# Side-chain substitutions in a minibinder against FliW

The flagellar assembly factor FliW presents a surface where nonpolar side chains, charged groups and exposed loop backbone lie close together. A binder has to displace water from that surface while compensating any polar groups it covers. Here the candidate is a helical minibinder of 67 residues.

Target sequence: MPKFKTVRFGELEYNLEDIVILPDGLVGMPHLRNWLIMDMGDDNAMKWLQSLDRGDFGFPVTHPNFFLEDYGFELKADSRSRIGNTSKENLAVMIITTVHAGGDKVTGNMLAPLVIDAGTRRGLQLTLEGDFSLRQEINYFKFGLAVNGVEVENGANPDFASSTSVGRAEEGLPGRAGAEKAACEPASV

Starting binder sequence: MKPDWEKITKELIEKVAKSKMVKKVLGTDDEEEVKKIMRKLYKKALKDPLAFLVLMSYFDMVLFGDQ

This is the structural model for those sequences.
């Protein structure tokens, strides 16, 4: 099994099939192309996105539903082709999440989501057009409901696949989230 | 993928308990009290995404140190 040394987690052992490719890297970091998505556990919807190109580089990613219920945007044909996406059901949308000083404030970059095809394991960081927040504050009540011993319904599952709308801008509306339900149920992202 | 979070967390909690900055934030000089708080936070973080984020922020204080 391949191994990679990280600052936070020591030496990780991983399978080659676990690798997620971002062929264009991240905004501002186009050369960081190889990533792992690390789960905290079966019961935690938060994931860690770890670079396999820089052992000191990684950050939490969160399903958009924890920030806005009606988040959605159009994935353009060029982007779908770049990641080999042929079906909405294969898309996972993840939001880069920041914990601010003191730990009291948590925000997500809703302007530049990560979209990953679960089948091809290729993804892109987009830069959306429209009135999306770079620092959208997390919905603290939604997290509380998810973990305080109240089981969320399957349709309200905080998994990466739930309720994110990757949709149409049929009428040219700015990319505020539409009312359309999320089609991105990740099978294995 | 799923790393050995229990092992990782145990090692990092030892470092966190010695951090002067973390002791100041938590309002205690007692290393064992810091460890107790971090272990409780870790148990919550197994299911609570917000607790996970808070835990990771404590780990980052000692690993990347804006000391």
């Amino acid at each position: 099994m391949p191994k990679f040394k990280t600052v936070r987690f020591g030496e990780l052992e991983y399978n080659l099939e676990d690798i997620v490719i971002l062929p264009d890297g991240l905004v501002g970091m186009p050369h960081l192309r190889n990533w792992l998505i690390m789960d905290m556990g079966d019961d935690n919807a938060m994931k860690w996105l770890q670079s396999l190109d820089r052992g000191d580089f990684g950050f939490p990613v969160t399903h958009p539903n924890f920030f806005l219920e009606d988040y959605g945007f159009e994935l353009k044909a060029d982007s779908r082709s770049r990641i080999g996406n042929t079906s909405k059901e294969n898309l996972a949308v993840m939001i880069i999440t920041t914990v601010h000083a003191g730990g009291d404030k948590v925000t997500g970059n809703m302007l530049a989501p990560l979209v990953i095809d679960a089948g091809t394991r290729r993804g892109l960081q987009l830069t959306l057009e429209g009135d999306f927040s770079l620092r959208q504050e997390i919905n603290y009540f939604k997290f509380g409901l998810a973990v305080n011993g109240v089981e969320v319904e399957n349709g309200a599952n905080p998994d990466f696949a739930s309720s994110t709308s990757v949709g149409r801008a049929e009428e040219g509306l700015p990319g505020r989230a539409g009312a359309e339900k999320a089609a991105c149920e990740p099978a294995s992202v | 993928m799923k790393p050995d979070w229990e092992k990782i967390t145990k090692e990092l909690i030892e470092k966190v308990a010695k951090s002067k900055m973390v002791k100041k934030v938590l309002g205690t000089d007692d290393e064992e009290e810091v460890k107790k708080i971090m272990r409780k936070l870790y148990k919550k973080a197994l299911k609570d995404p917000l607790a996970f984020l808070v835990l990771m922020s404590y780990f980052d204080m000692v690993l990347f140190g804006d000391q």

All structures and binding outcomes here are computer predictions, not measurements. Substitutions are always in the binder, and target residues are labelled as the target's or FliW's.

## A45->I + S57->M

Predicted binding strength for A45->I + S57->M is lower than for the starting design. Both substitutions add nonpolar bulk, in helices 3 and 4 respectively. Neither design has a reliable placement on FliW, so contacts cannot explain the difference, and the pair is dropped.

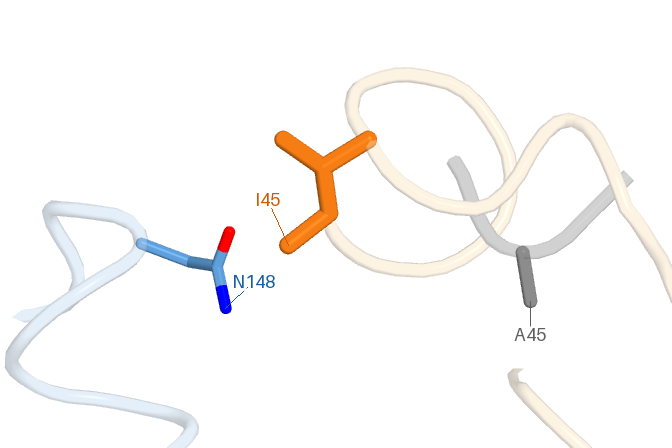
A45->I near target N148, with the old binder laid onto the new pose, the old side chain gray, the new one orange and target residues blue. Only one of the repeated predictions is pictured each time, with dashes for its possible hydrogen bonds; a bond that most other predictions lack is treated as absent in the text.

## M1->H

Against the starting design, M1->H is predicted to bind worse. A polar ring replaces the flexible, nonpolar side chain at the binder's N terminus. The binding geometry remains uncertain and offers no explanation. M1 stays.

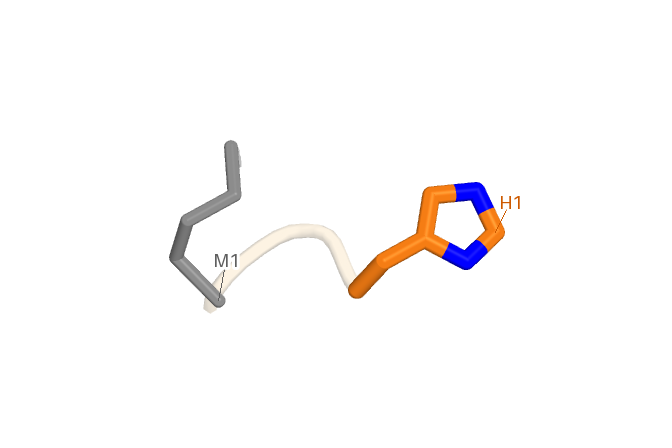
M1->H, with the old binder laid onto the new pose and no target residue near enough to draw.

## D60->S

D60->S is a predicted loss for binding relative to the start. It removes a negative charge from helix 4 and leaves a short hydroxyl side chain. With neither design convincingly docked, no lost partner can be identified, and D60 is retained.

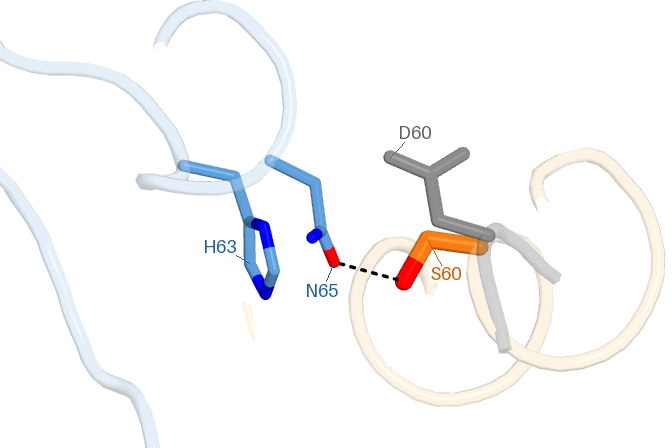
D60->S near target H63 and N65, with the old binder laid onto the new pose.

## F52->Y + M56->F

Modelled binding for F52->Y + M56->F seems weaker than for the starting design. Helix 4 gains a hydroxyl on one side chain and a rigid ring in place of a flexible one. The mutant still finds no dependable orientation, leaving the cause open, and neither substitution is kept.

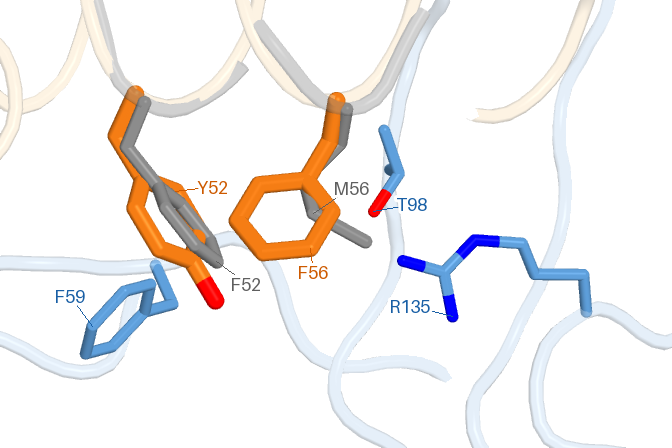
F52->Y + M56->F near target F59, T98 and R135, with the old binder laid onto the new pose.

## L50->Y

Compared with the starting design, L50->Y is predicted to bind better. The binder now takes a well-defined position. Y50, early in helix 4, rests against target V106 and F143 and forms a hydrogen bond to the backbone of target G103.

Tyrosine offers both a nonpolar face and a polar tip, which plausibly suits a spot where hydrophobic side chains border exposed loop backbone. Leucine can supply only the nonpolar part. This mutant becomes the best design so far.

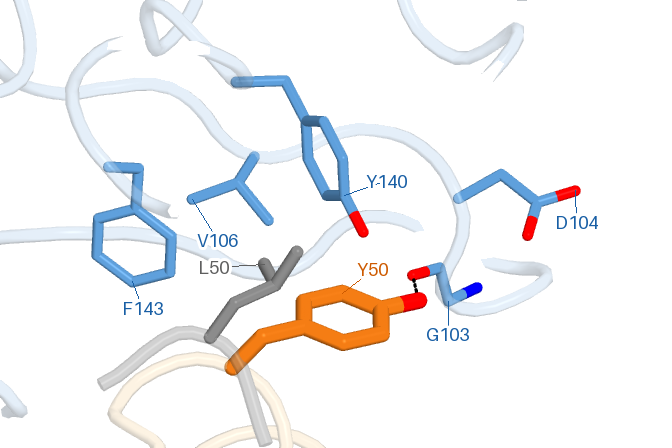
L50->Y among target G103, D104, V106, Y140 and F143.

## Y50->L + F64->L

Y50->L + F64->L is a large loss for predicted binding against the best design so far. The reversion removes the tyrosine's ring and hydrogen bond, while F64->L shrinks a helix 4 side chain that lies against target V7, R8 and D56. The defined pose disappears. Since the earlier designs with L50 also lack one, the reversion could be enough to explain this, and the cost of F64->L is unknown. Both are rejected.

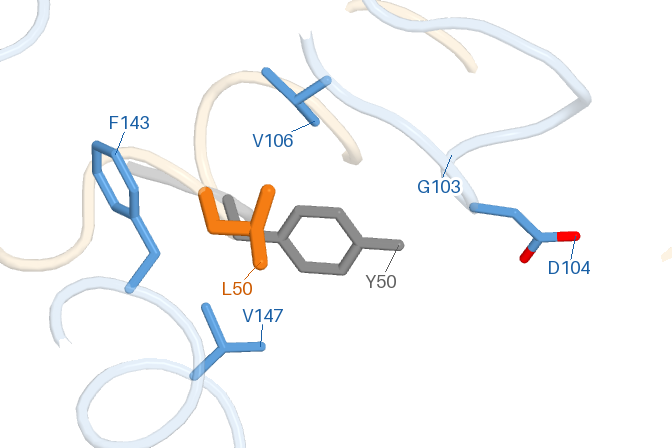
Y50->L beside target G103, D104, V106, F143 and V147.

## L53->K

Computed binding strength for L53->K is far lower than for the best design so far. L53 projects from helix 4 into a largely nonpolar patch of target M46, P60, T97, V99 and V106. With lysine, the binder has no settled position. The likely cost is stripping water from a charged amine where no acidic partner can compensate. L53 is kept.

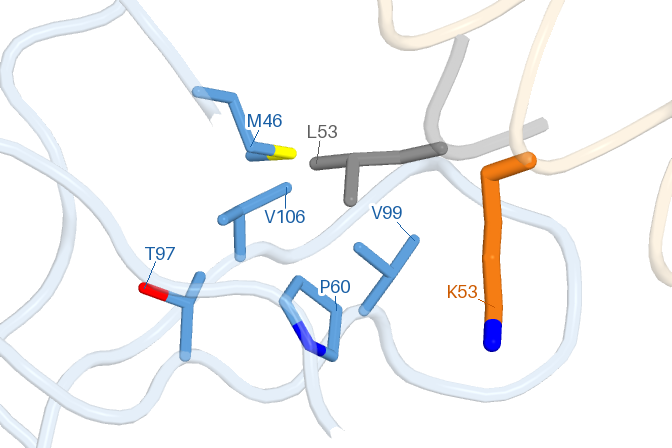
L53->K at target M46, P60, T97, V99 and V106.

## W5->M + A45->T

Set against the best design so far, W5->M + A45->T is predicted to be far worse. W5 in helix 1 contacts target F9, M38, D39 and M40 and hydrogen-bonds to the backbone of that aspartate. The backbone of binder A45 bonds to target N44.

The mutant cannot be placed reliably. Methionine lacks tryptophan's broad ring and NH donor, and β-branched threonine may disturb helix 3, so either could be responsible. Neither is carried forward.

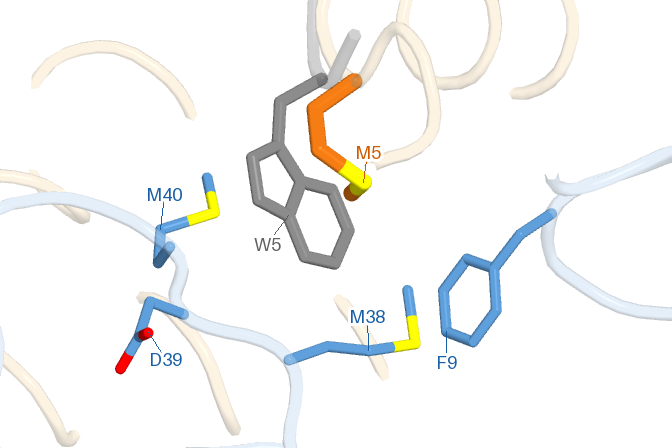
W5->M near target F9, M38, D39 and M40, with the mutant laid onto the earlier pose.

## K2->R + S57->H

K2->R + S57->H is a large predicted gain for binding over the best design so far. K2, in the N-terminal loop, only grazes the target loop from D39 to D42. R2 forms salt bridges with both of those aspartates and lies against target G41. The charge is unchanged, but arginine's broad guanidinium group may be better shaped to bridge neighboring carboxylates.

In helix 4, S57 scarcely reaches target V99, whereas the larger H57 meets target V99 and G103, apparently filling a gap. Binder Y50 gives up its contact with target V106. Both substitutions add interactions, so the credit cannot be divided, and both are carried forward.

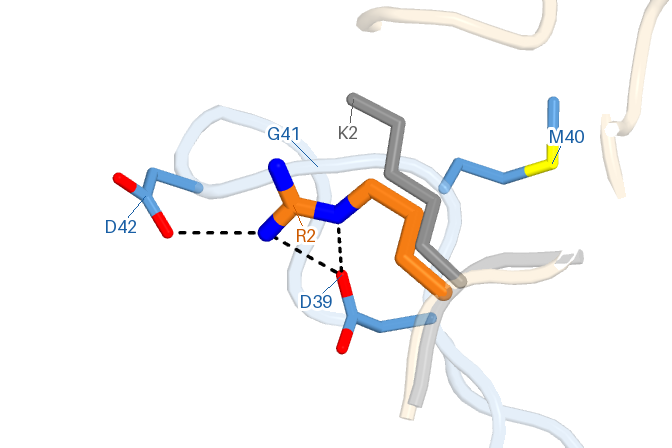
K2->R alongside target D39, M40, G41 and D42.

## W5->K

Predicted binding for W5->K falls far below that of the best design so far. Lysine replaces the ring seated among target F9, M38 and M40, along with its hydrogen bond to the target D39 backbone, and no trustworthy pose remains. This substitution isolates the importance of W5, which stays. Together with the earlier methionine mutant, it suggests that a flexible chain is a poor stand-in for a flat ring with a fixed donor.

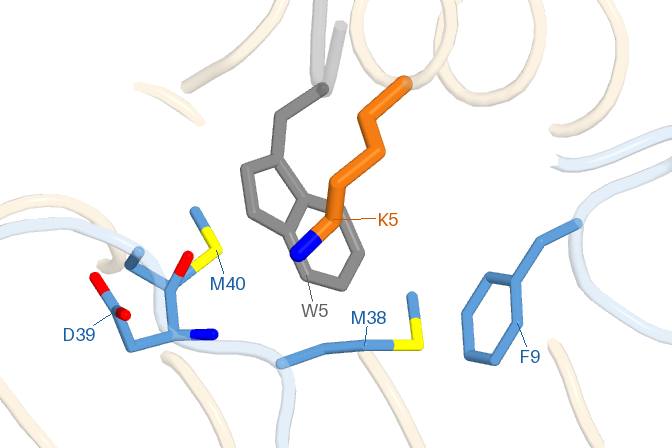
W5->K near target F9, M38, D39 and M40, with the mutant laid onto the earlier pose.

## M1->I + L53->M

Relative to the best design so far, M1->I + L53->M has far worse modelled binding. I1 preserves the backbone hydrogen bonds to target I37 and D39 but loses methionine's contact with target Y14. M53 still meets target M46, T97 and V106, but no longer P60 or V99.

Elsewhere, binder Y42 leaves target M40, binder H57 leaves target G103, and the backbone bond from binder D48 to target N44 breaks. Both substitutions remain hydrophobic, so shape seems to matter at one or both positions. The pair is dropped.

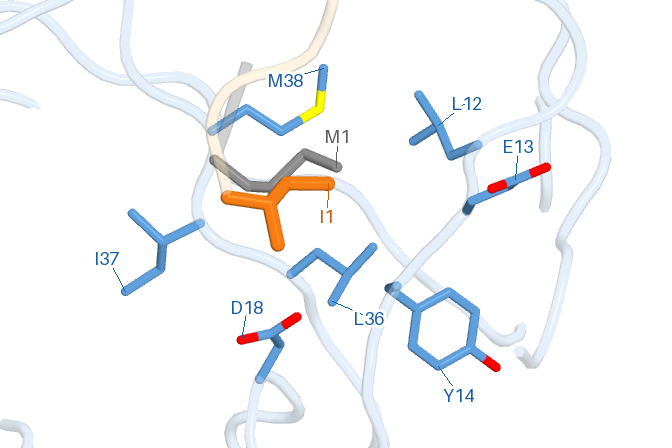
M1->I near target Y14, D18, L36, I37 and M38.

## L41->Y

L41->Y is a large loss for computed binding against the best design so far. Neither side chain at this helix 3 position makes lasting contact with FliW, so direct contacts do not explain it. Binder Y50 regains target V106, while binder Y42 and D48 lose their respective links to target M40 and N44. The larger ring may disturb how helix 3 sits within the binder. L41 remains.

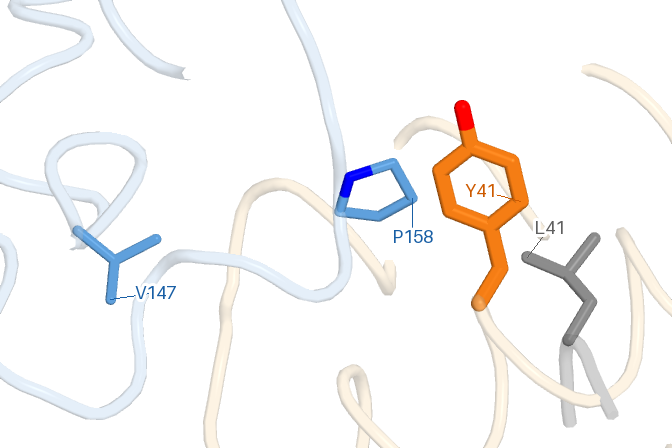
L41->Y with target V147 and P158.

## P49->I

Binding strength for P49->I is predicted to be much lower than for the best design so far. At the start of helix 4, P49 touches target N44, M46 and F143. Of these, isoleucine keeps only M46, while adding target F66.

Binder Y50 regains target V106, but binder M1, W5 and Y42 lose packing against target D18, D39 and M40, respectively. Proline's constrained backbone may set a geometry on which these distant contacts depend. P49 is retained.

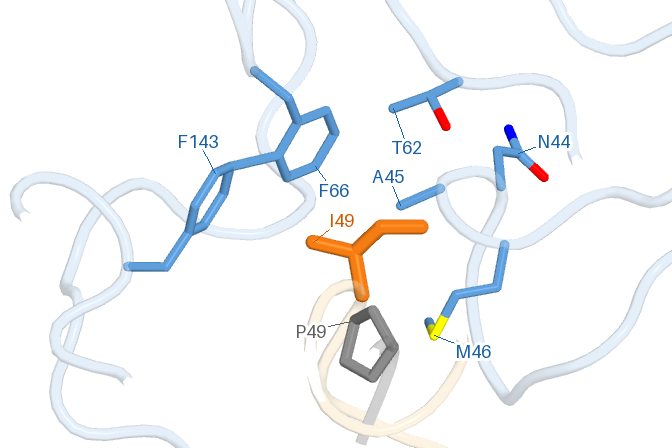
P49->I among target N44, M46, F66 and F143.

## M21->N + V54->A

Against the best design so far, M21->N + V54->A comes out better in predicted binding. Position 21 in helix 2 has no persistent target contact before or after. V54 in helix 4 just brushes target V147, and alanine gives that up.

The binder shifts on FliW: its Y50 trades target F143 for F66, and its P49 leaves target N44. A smaller side chain at 54 may let helix 4 settle differently, although position 21 could equally act through the fold. Both substitutions are carried forward.

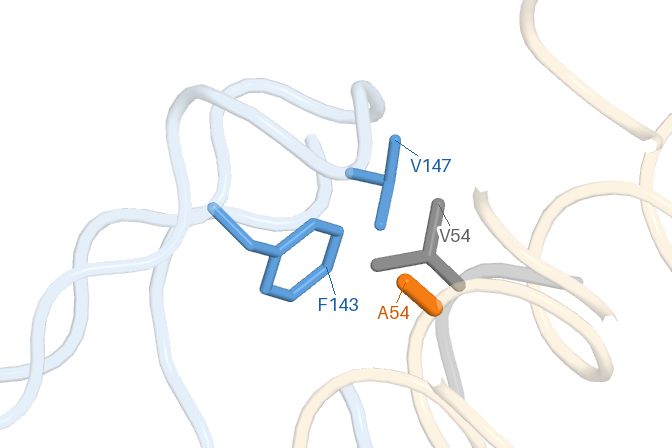
V54->A near target F143 and V147.

## R2->M + L26->N

R2->M + L26->N is a large predicted loss for binding relative to the best design so far. Neutral methionine cannot replace arginine's salt bridges to target D39 and D42. L26, in helix 2, has only a glancing contact with target A146. The mutant has no clear docking position. Losing the charge is a plausible cause, but polar asparagine might also weaken the binder's own packing. Both are rejected.

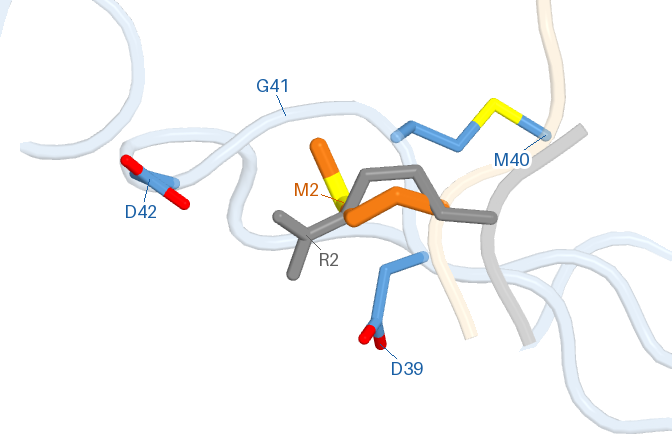
R2->M beside target D39, M40, G41 and D42.

## Y50->F

Modelled binding strength for Y50->F is lower than for the best design so far. By this stage Y50 lies against target F66, I138 and A156. Without the hydroxyl, the pose shifts and the ring meets target I138 and F143. The tyrosine no longer shows its earlier hydrogen bond, so that bond cannot account for the result. The hydroxyl may instead help determine where the ring sits. Y50 stays.

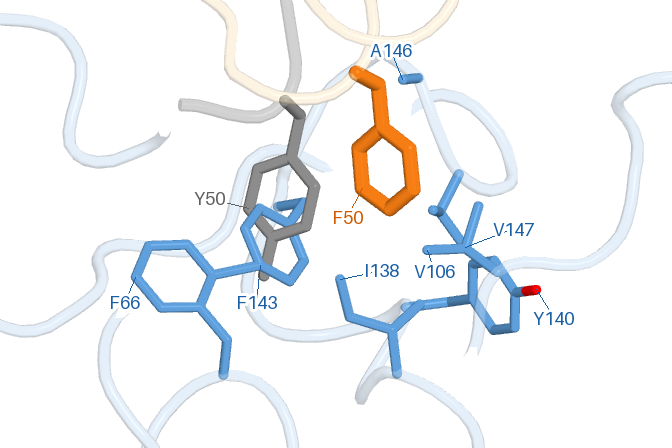
Y50->F among target F66, V106, I138 and F143.

## L41->F + F64->L

Compared with the best design so far, L41->F + F64->L is predicted to bind far worse. L41 now skims target V147, and F64 covers target V7, R8 and D56. The mutant loses its defined orientation. Leucine may cover that patch poorly, but a ring at 41 is already unfavorable in the tyrosine mutant, and F64->L is never tested alone. Neither is kept.

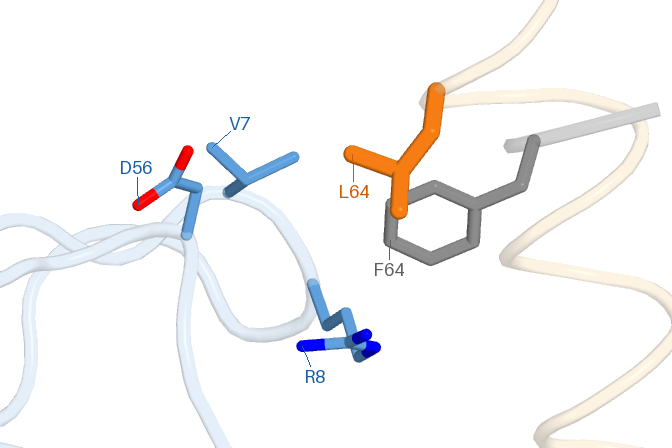
F64->L near target V7, R8 and D56.

## The resulting design and what FliW favors

The overall best design carries K2->R + M21->N + L50->Y + V54->A + S57->H. Its predicted binding is far better than that of the start, and its interface is modelled with confidence.

Final binder sequence: MRPDWEKITKELIEKVAKSKNVKKVLGTDDEEEVKKIMRKLYKKALKDPYAFLALMHYFDMVLFGDQ

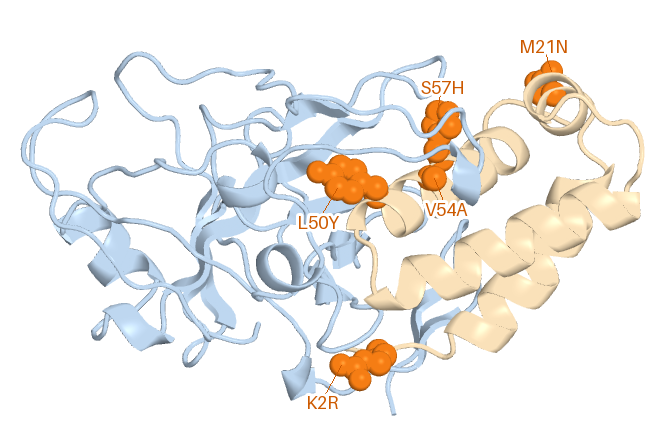
The final complex, with FliW pale blue, the binder pale orange and side chains that differ from the start as orange spheres.

The predictions favor a binder whose N terminus runs along FliW. M1 pairs its backbone with target I37 and D39, R2 answers the acidic target D39 and D42, and W5 supplies a broad ring and a hydrogen-bond donor beside target F9, M38 and M40.

Helix 4 carries much of the remaining interface. Single substitutions support proline at 49, tyrosine over leucine or phenylalanine at 50, and nonpolar leucine at 53. Evidence is less direct for H57 against target V99, F52 and M56 against target W48, and F64 against target R8, which also forms a salt bridge with binder D60. Binder N21 and A54 are supported only as a pair.

The predictions disfavor lysine at 5 or 53, loss of the proline at 49, and aromatic bulk at 41, even though that position has little contact with FliW. Hydrophobic swaps at 1 and 53 also call for caution, since this surface appears to reward a side chain's shape as well as its chemical class.